# Fitting a nanobody to the ATP synthase epsilon chain

The site on the ATP synthase epsilon chain of *Marinobacter nauticus* mixes hydrophobic side chains with acidic ones. Burying the former is favorable, but stripping water from the latter is costly unless they find polar partners. All structures and binding outcomes here come from computation, not experiment.

Target sequence: MAMTVHCDVVSAEEKIYSGLVEMLIATGTEGELGIQYGHAPLLSELKPGAVRIIKQGGSEEILYVSGGYLEVQPNLVTLMADTAVRAKDVDEAAALEAQKQAEKALANKTGEFEYSRAAAELAEAAAQLRTIQKLRKHLR

Starting nanobody: EVQLVESGGGLVQPGRSLTLSCAASGFSLSNSRGGWYRQAPGKQRELVAAINGENTIYADSVKGRFTISRDNAKNSIYLQMNSLRPEDTALYYCAARDPKTRTSYWGQGTQVTVSS

This is the structural model for those sequences.
């Protein structure tokens, strides 16, 4: 029987998840992070990507998180998200359109600030689409 | 024009306290992720504390000693630093991120020096 740790996923507006988990898997800026009970204290930045929550018994919930921080303490894991939604609630059509618009903006480079902004928009749109694909593979 | 202005830094003895303030103008902090970062000479900048809504997080090295807070009426973020140690010596930056526009804003920093 795997040990569990309490996990909260929060944004400024709501707590999108709260409960005991066997593992939390998130996308850090330095690579993928897997957090279980007993993990050493950690504070890490997150980039846009999927967050996988593995509950006791192995069932999985998949969220999209646009960025934020992951705080790990012995008995509490907190993911402070910029935005967070369940993967099933990601608007794929909007993400595809955002990807196309960001790609056009990058091709028509107009300045360093606009280029950096378009690159960030592309990264988020791509992460949303990858999150949707990850959900589809899980449900197969 | 968006500005973040830090204040409250200085030279203090070990074990003493300081309060850092960060006043924002040109946008509202109420729906933004706010934070304090620090950079010591020769080191990478690190997150010290962040606040988003009612939620706060802290670096392990400052937890229990530092408290981040926000006053929406004054459009300001604060860092209460207690039991200061020489290793807390750094340039402290206020930062905020507007998730709607994906824009991050930074202040110019305020120096904190903890020394006998």

Initially, binder Leu47, Ala50 and Ile57 cover a patch formed by target Leu43, Tyr69 and Met80, while basic side chains pair with surrounding acids. Below, residues belong to the binder unless labelled as the target's, and each mutant derives from the incumbent, the best design so far.

## Mutant 1

With alanine in place of Ser32, lysine in place of Arg97, asparagine in place of Lys100 and glycine in place of Arg102, predicted binding is about the same. Lys97 preserves the salt bridge to target Asp82, while Gly102 gives up the bridge to target Glu124. The edits are dropped.

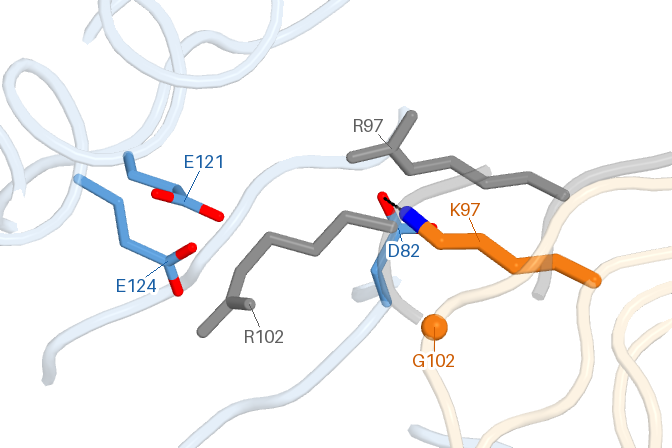
Lys97 and Gly102 near target Asp82, Glu121 and Glu124, with old side chains gray, new ones orange and target residues blue. Throughout, dashed lines are the polar contacts of just the one model drawn; the text goes by what most predictions agree on, which may be fewer bonds.

## Mutant 2

With isoleucine in place of Ala50 and lysine in place of Ser104, the modelled interface is plausibly as stable as before. Ile50 reaches target Met80 and Lys104 pairs with target Glu45, but Arg33 and Ile57 lose interactions with target Tyr69, perhaps cancelling the gains. Neither edit is kept.

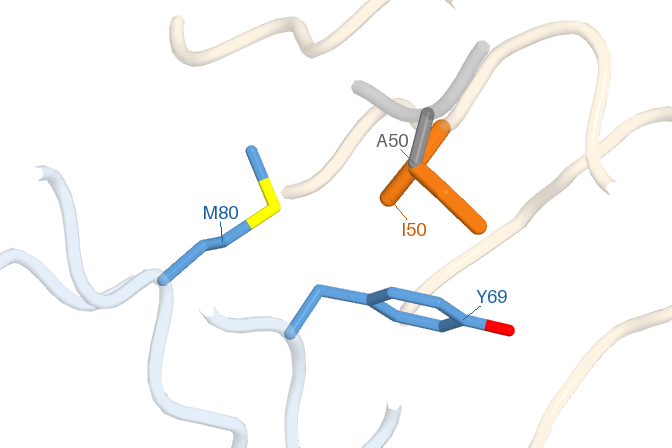
Ile50 beside target Tyr69 and Met80.

## Mutant 3

The mutant with leucine in place of Ile57 is predicted to perform on par with the incumbent. Moving the side-chain branch retains every neighbor and adds target Thr78, without evident benefit. The starting design stays.

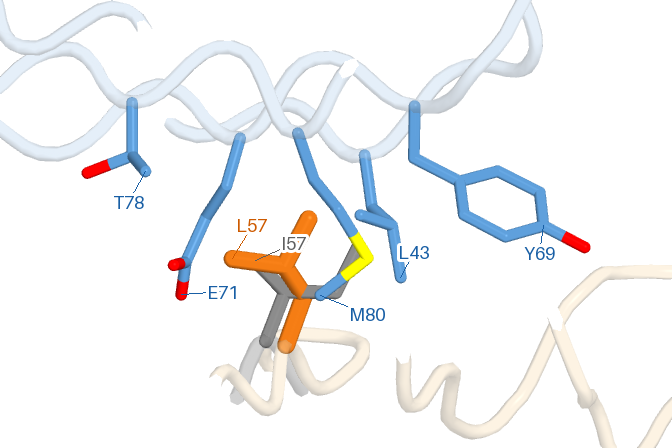
Leu57 among target Leu43, Tyr69, Glu71, Thr78 and Met80.

## Mutant 4

With isoleucine in place of Arg33 and leucine in place of Ile57, predicted binding is stronger. Position 33 trades a hydrogen bond to target Tyr69 and a salt bridge to target Asp82 for packing against both and against target Met80. Since Leu57 alone is neutral, Ile33 probably supplies the gain, perhaps by covering more hydrophobic surface. Both edits carry forward.

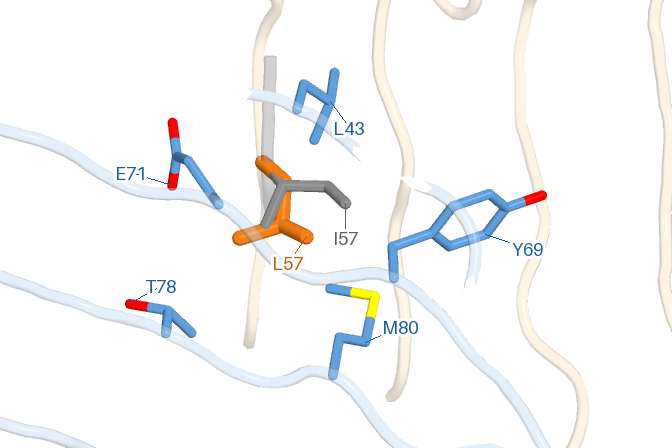
Leu57 with target Tyr69, Glu71, Thr78 and Met80.

## Mutant 5

With tryptophan in place of Ile33, leucine in place of Ile51, methionine in place of Leu57 and phenylalanine in place of Arg97, the modelled interface is plausibly far less stable. No reliable binding geometry emerges. Phenylalanine cannot reproduce Arg97's bridges to target Glu45 and Asp82, and tryptophan may crowd the site, but neither effect is isolated. The incumbent stands.

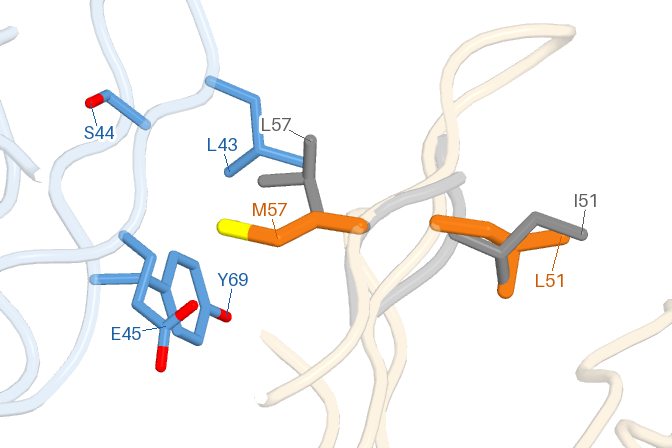
Met57 and Leu51 near target Leu43, Ser44, Glu45 and Tyr69, with the old binder overlaid on the new pose.

## Mutant 6

The mutant with glycine in place of Arg102 is predicted to outperform the incumbent. Arginine lies against target Pro48, Ser66 and Ala120 and bridges to target Glu124, whereas glycine only grazes target Ser66 and Asp82. These losses do not explain the gain; added flexibility in the CDR3 loop might. Gly102 is kept.

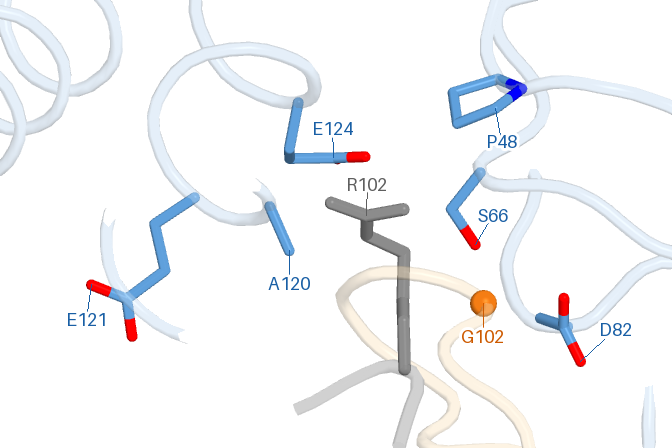
Gly102 with target Pro48, Ser66, Asp82, Ala120 and Glu124.

## Mutant 7

With phenylalanine in place of Ile33, isoleucine in place of Ala50, lysine in place of Asn52 and leucine in place of Thr103, predicted binding is essentially unchanged. Phe33 adds target Ala81, and Leu103 meets target Phe113, Ser116 and Arg117. This packing may offset losing Asn52's hydrogen bonds to the target backbone at Ala12 and Ala81. Nothing carries forward.

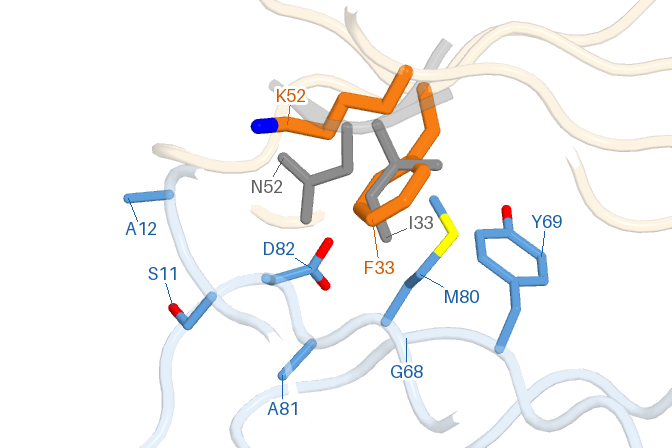
Phe33 and Lys52 near target Ala12, Tyr69, Met80, Ala81 and Asp82.

## Mutant 8

With lysine in place of Ser104, the modelled interface is plausibly less stable. Unlike serine, lysine engages target Glu45, but Arg97 loses its own bridge to that acid, suggesting competition. Tyr37 and Leu57 also stop packing against target Tyr69. Serine stays.

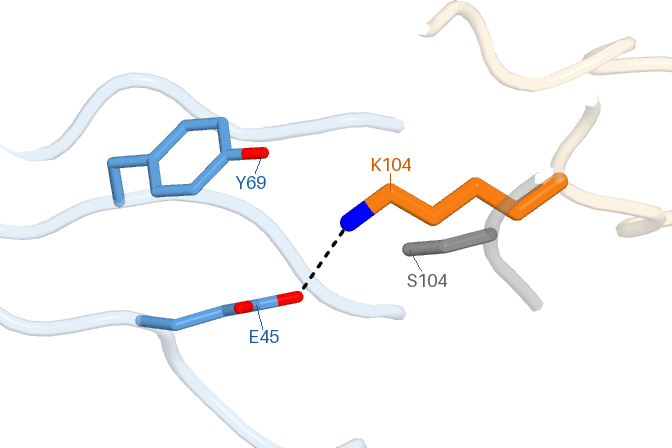
Lys104 near target Glu45 and Tyr69.

## Mutant 9

The mutant with methionine in place of Ile51 and tyrosine in place of Ser104 is predicted to perform far worse than the incumbent. The original residues hardly meet the target and the mutant's placement is uncertain, so contacts offer no explanation. Both edits are discarded.

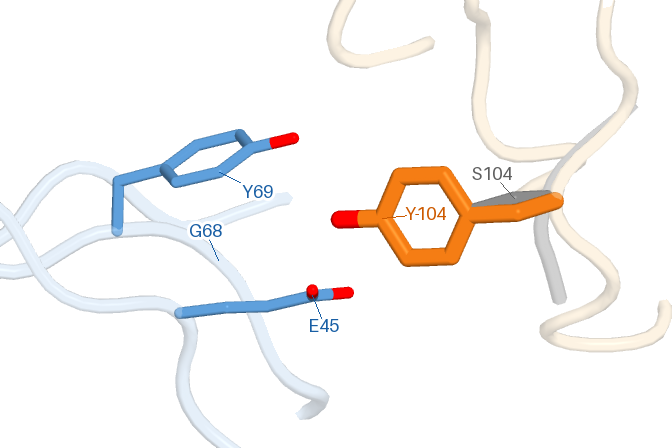
Tyr104 with target Glu45, Gly68 and Tyr69.

## Mutant 10

With lysines in place of Asn31 and Ile51, histidine in place of Asn55 and tyrosine in place of Lys100, predicted binding is about the same. Lys31 gains a salt bridge to target Glu13 and His55 maintains contact with target Val10, but Leu57 slips off target Leu43 and Tyr69. The incumbent remains.

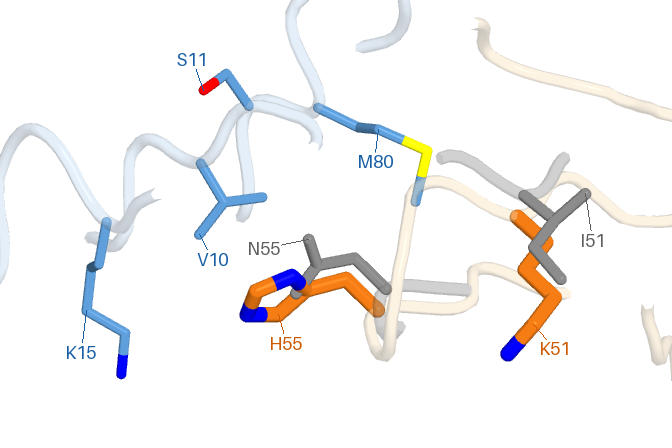
His55 and Lys51 near target Val10, Ser11, Lys15 and Met80.

## Mutant 11

With phenylalanine in place of Asn52, the modelled interface is plausibly far less stable. Asparagine's amide hydrogen-bonds to the target backbone, which a phenyl ring cannot do, and no dependable pose is found. Since mutant 7 tolerates flexible lysine here, rigid bulk may also be to blame. Asn52 stays.

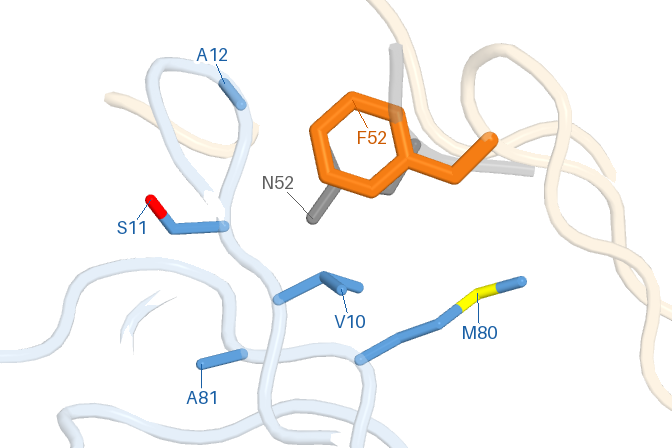
Phe52 with target Val10, Ala12, Met80 and Ala81.

## Mutant 12

The mutant with valine in place of Thr103 is predicted to perform worse than the incumbent. Threonine merely brushes target Ala120, while valine rests against target Arg117. However, Tyr37 and Arg97 lose packing with target Tyr69, and Pro99 with target Asp82, suggesting a peripheral gain at the center's expense. The edit is dropped.

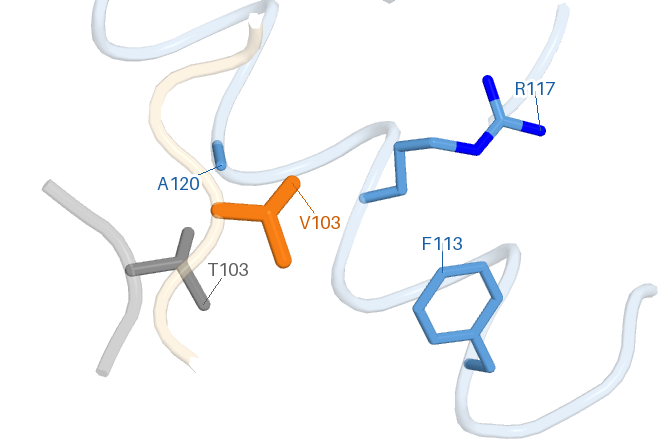
Val103 near target Phe113, Arg117 and Ala120.

## Mutant 13

With isoleucine in place of Ala50, lysines in place of Arg97 and Ser104, and leucine in place of Pro99, predicted binding is stronger. Ile50 extends the packing from target Tyr69 to target Met80, and Leu99 retains contact with target Asp82. Lys97 hydrogen-bonds to target Tyr69 and bridges target Glu45 and Asp82, even as Lys104 also engages target Glu45. Two lysines may share this acid better than mutant 8's arginine and lysine, although no single edit can be credited. All four carry forward.

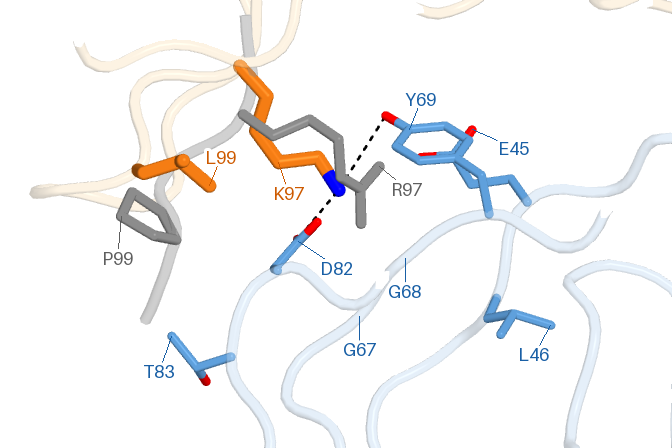
Lys97 and Leu99 near target Glu45, Tyr69 and Asp82.

## Mutant 14

With arginine in place of Ile33, alanine in place of Ile50, glutamate in place of Thr103 and tyrosine in place of Lys104, the modelled interface is plausibly far less stable. Arg33 bridges target Glu45 and Asp82, but Ala50 no longer reaches target Met80, Tyr104 offers target Glu45 only a hydrogen bond, and Glu103 makes scant contact. Reduced hydrophobic cover may contribute, though the effects are inseparable. The incumbent stands.

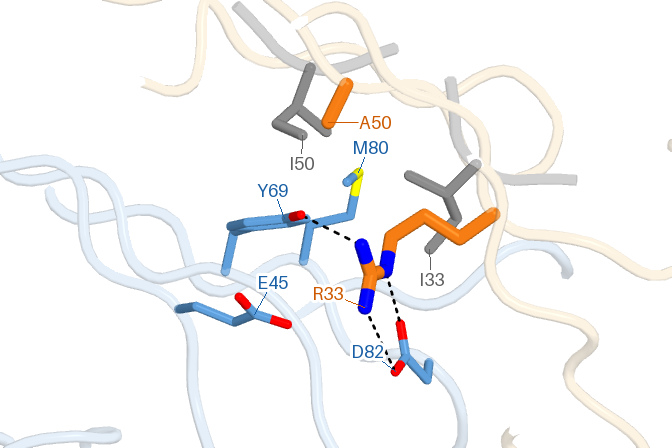
Arg33 and Ala50 with target Glu45, Tyr69, Met80 and Asp82.

## What the target asks of a binder

Mutant 13 is the best design, predicted to bind far better than the start, with moderate confidence in its modelled interface.

Final sequence: EVQLVESGGGLVQPGRSLTLSCAASGFSLSNSIGGWYRQAPGKQRELVAIINGENTLYADSVKGRFTISRDNAKNSIYLQMNSLRPEDTALYYCAAKDLKTGTKYWGQGTQVTVSS

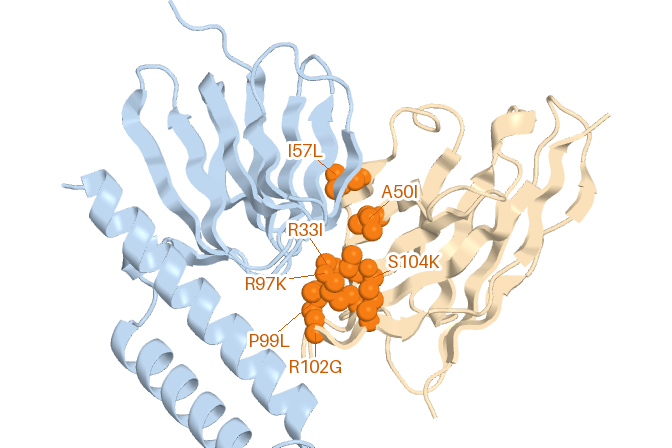
The final complex, with target pale blue, binder pale orange and side chains differing from the start as orange spheres.

The predictions favor medium-sized aliphatic side chains at binder positions 33, 47, 50 and 57, covering target Leu43, Tyr69 and Met80. Around this core, they favor lysines at 97 and 104 together, facing target Glu45 and, for Lys97, target Asp82. Lys63 and the Tyr58 backbone hold target Glu71, while compact, polar asparagine suits position 52 and glycine suits 102.

They disfavor phenylalanine at 52, valine at 103 and lysine at 104 on its own, and combinations placing aromatic rings at 97 or 104 also fare badly. An extra salt bridge or peripheral contact is no assurance of better predicted binding, particularly when packing on the hydrophobic patch suffers.